The target is a helix-turn-helix transcriptional regulator from Oceanospirillales.

Target sequence: MNEPTNVQIINDNAGQPAFAVVPYSEWLKLSAHASDEALIPHEVVEIMVNKNVSLLSAWRRFKKLTQAEMGQRLNTTQAAVAQLEAVGNTPHEATLHRWANALNVSVDALRED

Starting nanobody binder, numbered sequentially along its chain: QVQLVESGGGSVQAGGSLRLSCAASGNTSSIYALGWFRQAPGKEREGVAALYPGSGSTYYADSVKGRFTVSLDNAKNTVYLQMNSLKPEDTALYYCAALVLRRRGGGVFARVKRYWGQGTQVTVSA

Structure prediction before any mutation:
Amino acid sequence: MNEPTNVQIINDNAGQPAFAVVPYSEWLKLSAHASDEALIPHEVVEIMVNKNVSLLSAWRRFKKLTQAEMGQRLNTTQAAVAQLEAVGNTPHEATLHRWANALNVSVDALRED
Amino acid sequence: QVQLVESGGGSVQAGGSLRLSCAASGNTSSIYALGWFRQAPGKEREGVAALYPGSGSTYYADSVKGRFTVSLDNAKNTVYLQMNSLKPEDTALYYCAALVLRRRGGGVFARVKRYWGQGTQVTVSA
Repeated sequence: MNEPTNVQIINDNAGQPAFAVVPYSEWLKLSAHASDEALIPHEVVEIMVNKNVSLLSAWRRFKKLTQAEMGQRLNTTQAAVAQLEAVGNTPHEATLHRWANALNVSVDALRED
Repeated sequence: QVQLVESGGGSVQAGGSLRLSCAASGNTSSIYALGWFRQAPGKEREGVAALYPGSGSTYYADSVKGRFTVSLDNAKNTVYLQMNSLKPEDTALYYCAALVLRRRGGGVFARVKRYWGQGTQVTVSA
């Protein structure tokens, strides 16, 4: 076998790369990993919509944590948690990473918009 | 982008009925959930009813169960809220909302984006 790469490139009429062809088994692996990384549980979305809360609040509620308990994990107050998870707030990246660690979820699962 | 336009608000006496409509336009195929929310003066916006087009599931707040029905007309991309047995406590500005799952760049993970309509007033007199 002489396929050191499992990818074929199809060029357009101008000679520029347009498509990449991958073996189906490799495509399944790539799709599964990307899907896993981006998965937000249906219940988290339902909490956001049904309770009209932010994504951060929805995840905390999904994990069965009070704002006070979340504050303990973040080494901050209940009031600070309430402010950070308010609808319309845009937390800094550092804040999102601290929440991701405290909730044991991917930081990408905490980004709105 | 998704645009939402509510209609059907108005004044009604207690015990009456109203039907709210919310027409969605734009990239509506990505809508994951459609919902109705309300905000009375001096109060926080609260969820009233929601519909999840993929599964057909619905949600109702306890205060409206049995009186309100949410439904979707897929051909018109319009969600409805049928409100029966209205009470003065139902007086509020009613908002339609859509929650969209979007792919980010060339990746396969979804991001959540929420869209709101402008609101329609419902007033229920005793």

All structures and binding outcomes here come from computation, not from measurement.

Is Y59F expected to increase the binder's affinity for the target?

Prediction: No; little change is expected, and the starting design remains the incumbent. In CDR2, Tyr59 and Phe59 both rest against target Asn50, so the hydroxyl seems dispensable.

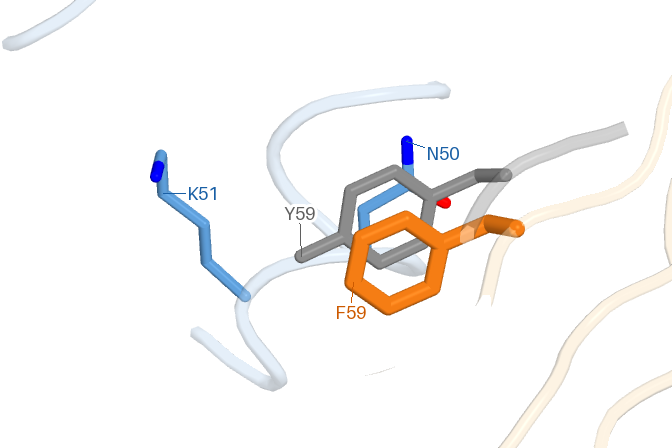
Y59F beside target Asn50 and Lys51, with the old side chain gray, the new one orange and target residues blue. Here and below, any dashes link polar atoms that lie close in one sampled model; the text goes by what most predictions agree on, which may be fewer bonds.

Rank Y52F against the incumbent: which binds more strongly?

Prediction: The incumbent is predicted to. Tyr52 in CDR2 contacts target His42 and Glu46 and hydrogen-bonds to Asn50. Phenylalanine cannot make that bond, a plausible cause, although this design has no reliable pose.

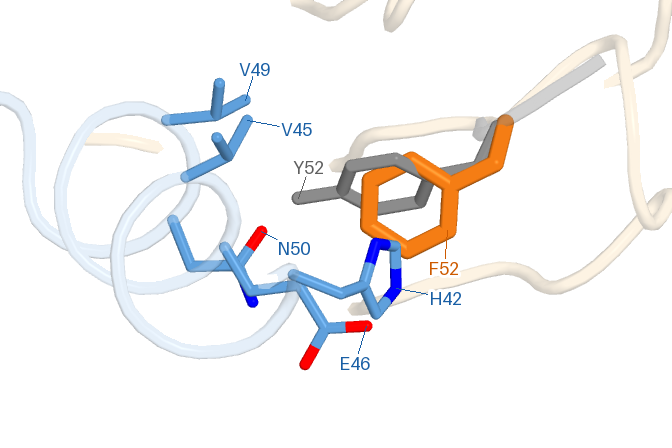
Y52F laid onto the earlier pose, with target His42, Val45, Glu46, Val49 and Asn50.

Is the A33F design worth pursuing for binding?

Prediction: No, it is expected to bind worse. Ala33 in CDR1 only grazes target Val49. A ring may not fit there, but the variant cannot be placed with enough confidence to tell.

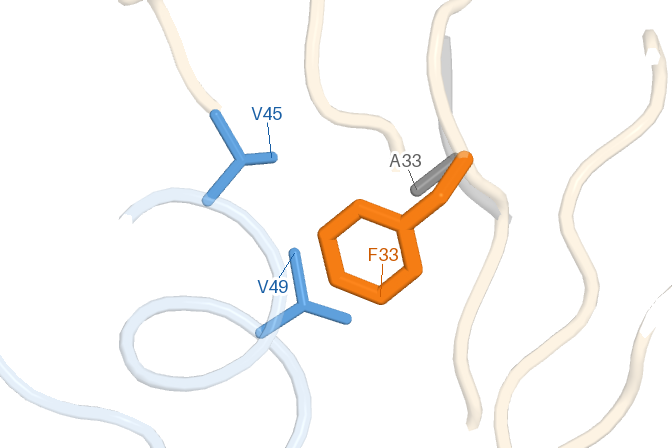
A33F laid onto the earlier pose, with target Val45 and Val49.

How would you characterise the impact of Y59T on the bound state?

Prediction: The modelled complex is stabilised, and this design becomes the incumbent. Where Tyr59 leaned on target Asn50, the small, polar Thr59 hydrogen-bonds to it, which may explain the gain. Binder Leu99 also trades target Val49 for Val45.

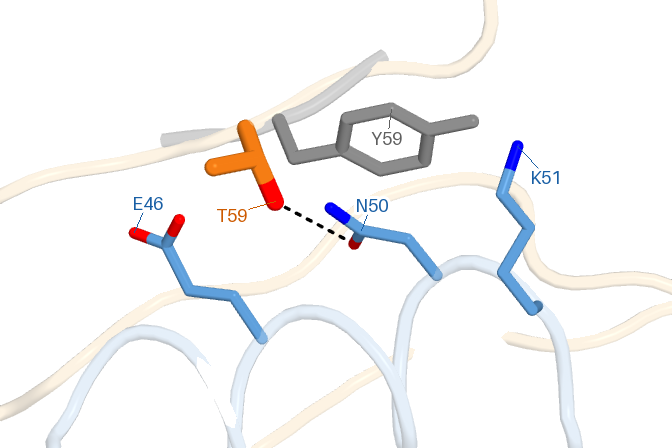
Y59T with target Glu46, Asn50 and Lys51.

Suppose Y32S were introduced. What would happen to binding?

Prediction: It is expected to weaken greatly. Tyr32 in CDR1 hydrogen-bonds to target His42 and lies against both His42 and Val45. Serine keeps a hydroxyl but probably lacks the necessary reach and surface; no dependable pose emerges.

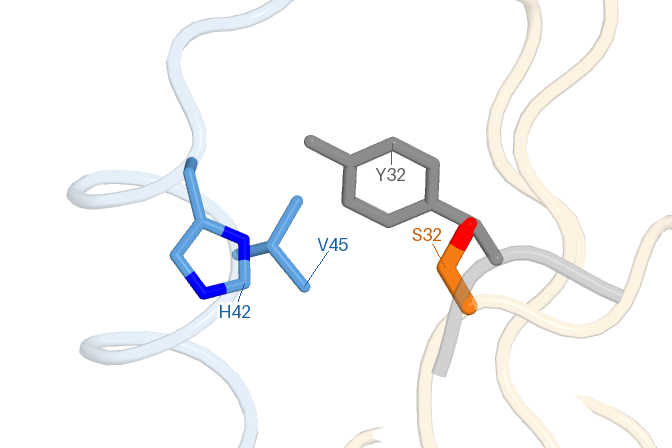
Y32S with target His42 and Val45.

Is binding preserved, improved or reduced following F109I?

Prediction: Computed binding is greatly improved, and the edit joins Y59T in the incumbent. Phe109 in CDR3 touched target Asp108. In a shifted pose, Ile109 instead nestles against target Ile40, His42 and Val45, with a backbone hydrogen bond to Ile40. A branched aliphatic side chain seems to suit this largely nonpolar patch. Binder Tyr32 and Ala33 gain contact with target Val49, while binder Tyr52 leaves His42 and Glu46.

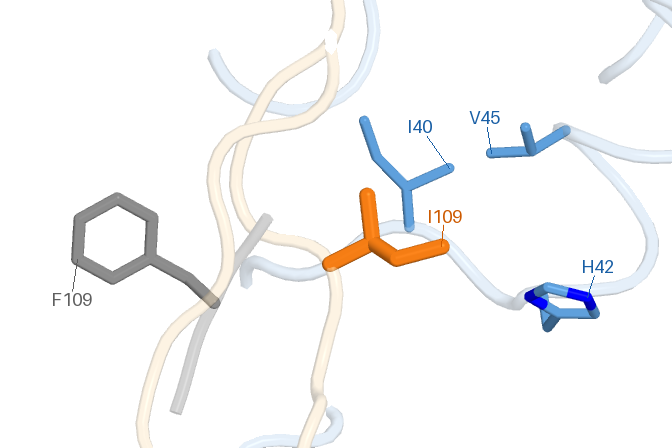
F109I with target Ile40, His42 and Val45, the old binder laid onto the new pose.

Is V108M expected to increase affinity?

Prediction: No appreciable change is expected, so the incumbent stays. Either side chain at this CDR3 position contacts target Leu39, and methionine's length finds no additional partner.

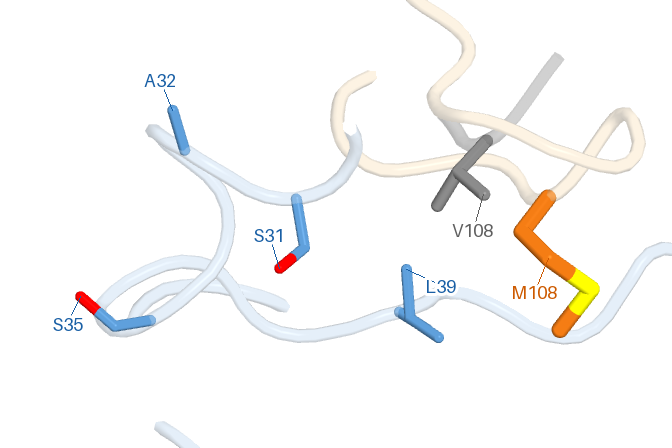
V108M with target Ser31, Ala32, Ser35 and Leu39.

Which binds more strongly, V112L or the incumbent?

Prediction: The incumbent, by a wide computed margin. Val112 in CDR3 sits against target Met48 and Leu55. Leucine keeps Met48 and a backbone hydrogen bond to target Asp113, but exchanges Leu55 for Ile40. Binder Ile109 loses its hold on target Ile40 and Val45, suggesting that the longer side chain crowds it out.

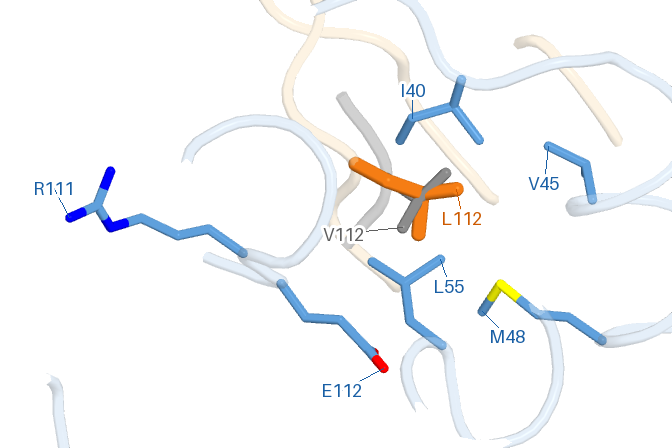
V112L with target Ile40, Val45, Met48, Leu55, Arg111 and Glu112.

Is L101F worth pursuing for binding?

Prediction: No, predicted binding is far worse. Leu101 in CDR3 contacts target Val45, and phenylalanine reaches Ile40 too. However, the pose shifts, and binder Tyr32 and Ala33 lose target Val49. The ring's bulk may push the binder out of a better arrangement.

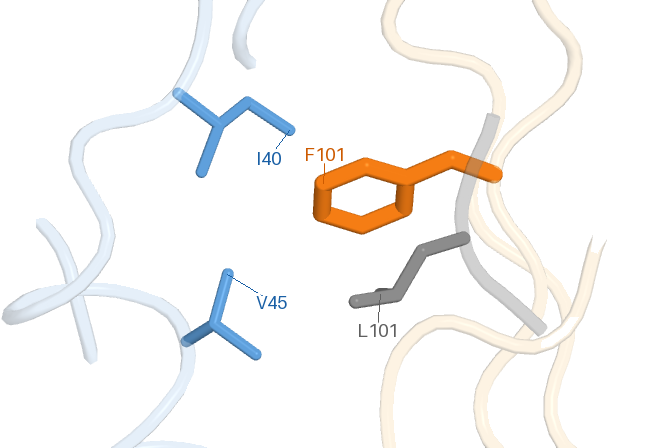
L101F with target Ile40 and Val45.

What impact does Y32I have on the bound state?

Prediction: The modelled complex is strongly destabilised. Binder Tyr32 spans target His42, Val45 and Val49 and hydrogen-bonds to His42; isoleucine retains only Val45, in an altered pose. Taken with serine's result, this suggests that neither a hydroxyl nor hydrophobicity alone replaces tyrosine.

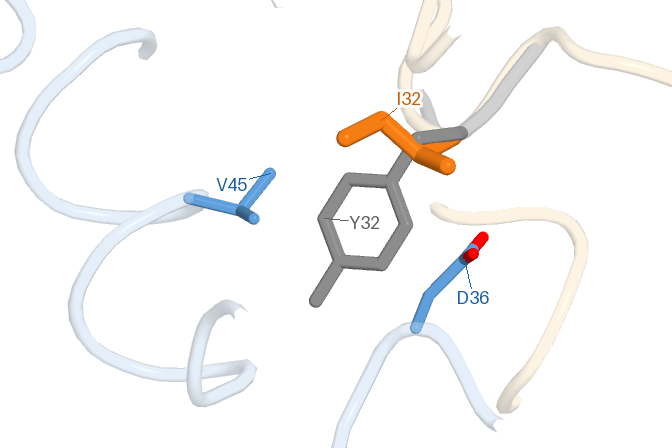
Y32I with target Asp36 and Val45, the old binder laid onto the new pose.

Suppose the binder carried V108L. What would happen to binding?

Prediction: Little change is expected, and the edit is not kept. Leucine meets target Leu39 as valine does, so this position appears tolerant of different nonpolar shapes.

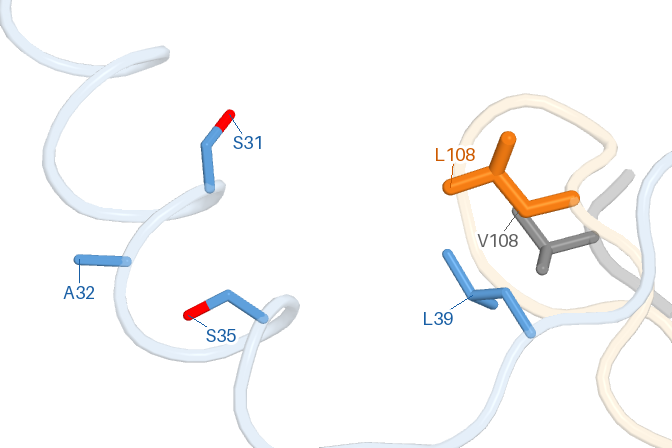
V108L with target Ser31, Ala32, Ser35 and Leu39.

Does T59F preserve, improve or reduce binding?

Prediction: Computed binding improves, making this design the incumbent. In the pose adopted since F109I, binder Thr59 touches target Asn50 without a hydrogen bond. Phenylalanine keeps that contact, while binder Ala49 gains a backbone hydrogen bond to target Asn52 and binder Ala50 meets target Val49. Phe59 was neutral in the starting design, so its value probably depends on the pose.

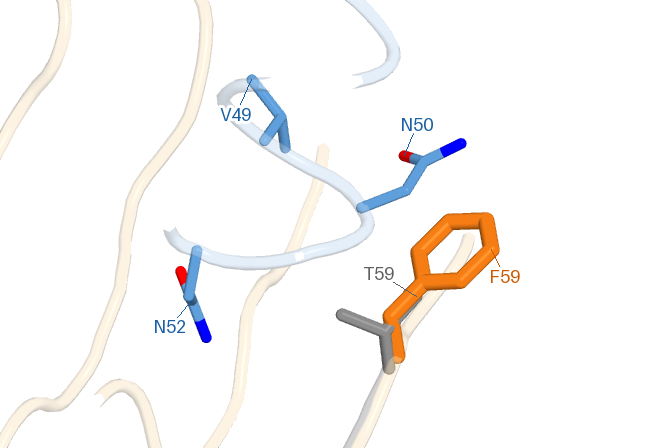
T59F with target Val49, Asn50 and Asn52.

Should L99V be expected to raise affinity?

Prediction: No; expected affinity is about the same, and the incumbent stands. Leu99 in CDR3 only brushes target Val45, Met48 and Val49, whereas valine settles against Met48. Binder Arg114 gains a salt bridge to target Glu112, but binder Tyr32 and Val112 lose hydrogen bonds, perhaps cancelling the benefit.

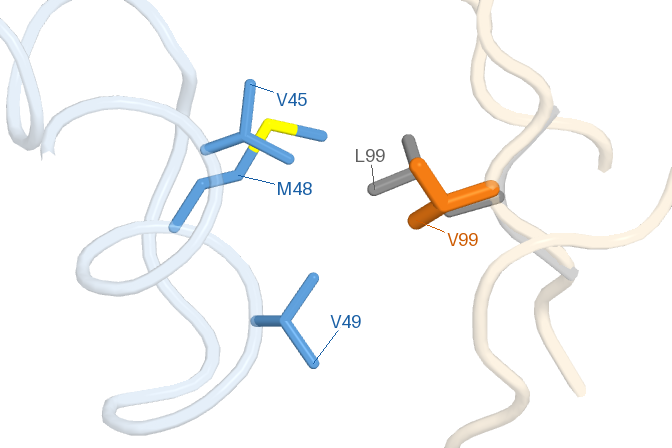
L99V with target Val45, Met48 and Val49.

Rank A50R against the incumbent: which is the stronger binder?

Prediction: The incumbent is computed to be stronger. Ala50 in CDR2 contacts target Val49; arginine keeps this and adds hydrogen bonds to the Val49 backbone and target Asn50. Yet binder Tyr32 loses its bond to target His42 and its contact with Val45, and binder Ala33 leaves Val49. Accommodating the long, charged side chain apparently costs more than it returns.

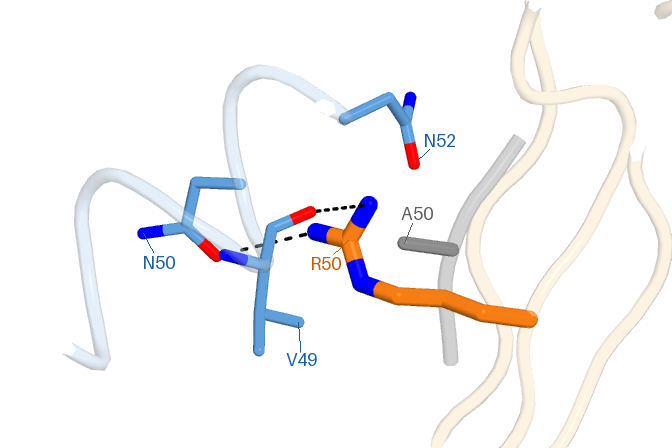
A50R with target Val49, Asn50 and Asn52.

With binder Phe59 in place, is V108M worth pursuing?

Prediction: Not for binding, which is predicted to be essentially unchanged. Methionine again simply takes over valine's contact with target Leu39.

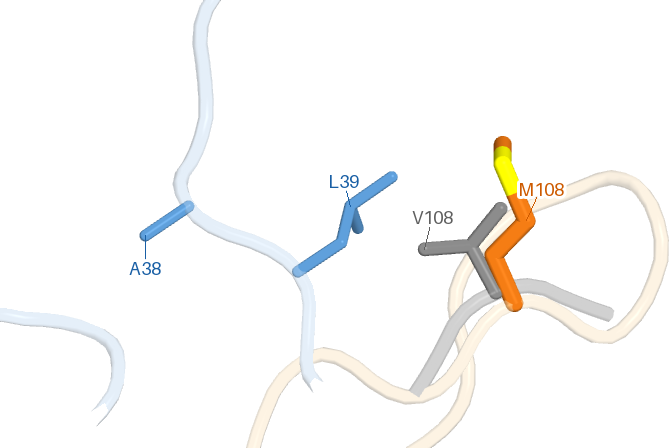
V108M with target Ala38 and Leu39.

How would you describe the effect of I109L on the bound state?

Prediction: The modelled complex is greatly destabilised. Leucine gives up isoleucine's contacts with target Ile40, His42 and Val45, including the backbone hydrogen bond, and merely skims Ala38 and Leu39. Since the two residues are isomers, the position of the branch probably matters more than size.

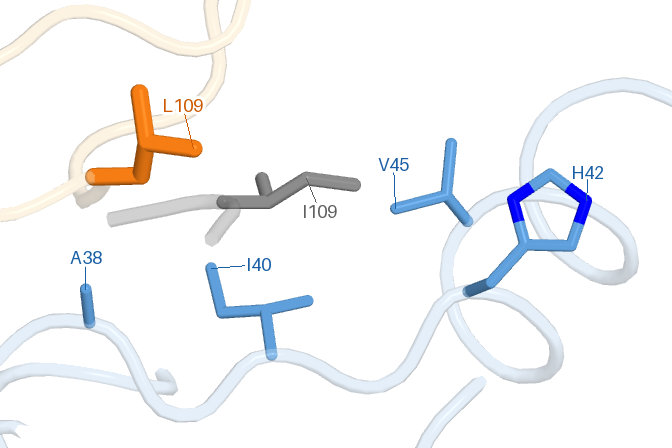
I109L with target Ala38, Ile40, His42 and Val45.

Suppose I109V were introduced. How would binding respond?

Prediction: Little change is expected, and the incumbent is retained. Valine no longer packs against target Ile40 but keeps the backbone bond to it and the contacts with His42 and Val45. Like isoleucine, it branches at the beta carbon, which may favour the extended backbone needed for this pairing.

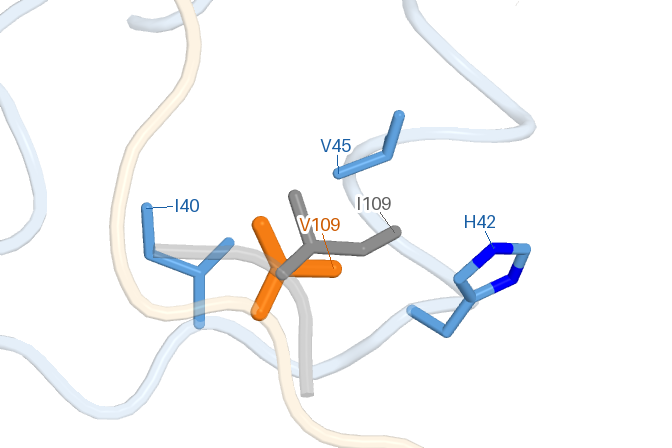
I109V with target Ile40, His42 and Val45.

The best design overall carries Y59F, reached through threonine, and F109I. It is predicted to bind far better than the start, with a confidently modelled interface.

Final sequence: QVQLVESGGGSVQAGGSLRLSCAASGNTSSIYALGWFRQAPGKEREGVAALYPGSGSTFYADSVKGRFTVSLDNAKNTVYLQMNSLKPEDTALYYCAALVLRRRGGGVIARVKRYWGQGTQVTVSA

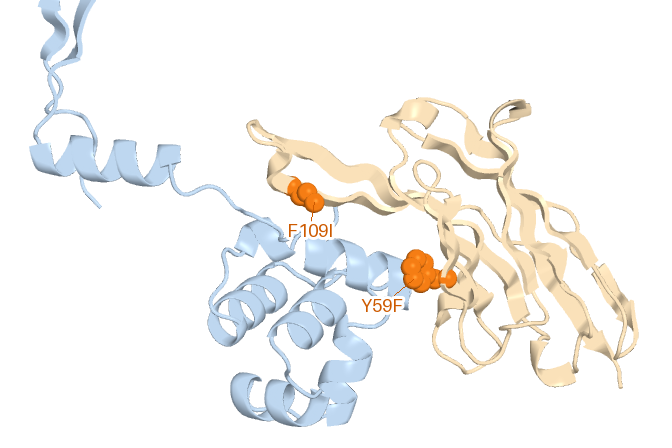
The final complex, with the target pale blue, the binder pale orange and side chains that differ from the start as orange spheres.

Against this target, the predictions favour a binder that covers the nonpolar surface of Ile40, Val45, Met48 and Val49 and pairs its backbone with those of target Ile40 and Asp113. In CDR3, they favour beta-branched isoleucine or valine at 109, valine at 112 and leucine at 101. They also favour binder tyrosines at 32 and 52, hydrogen-bonded to target His42 and Asn50 respectively, and phenylalanine over threonine at 59 once Ile109 is present. Binder position 108 accepts valine, leucine or methionine, and 99 accepts leucine or valine.

The predictions disfavour leucine or phenylalanine at binder position 109, the replacements tried for Tyr32 and Tyr52, and the bulkier side chains tried at 33, 50, 101 and 112. Extra local contacts are not expected to help when they come at the cost of the surrounding fit.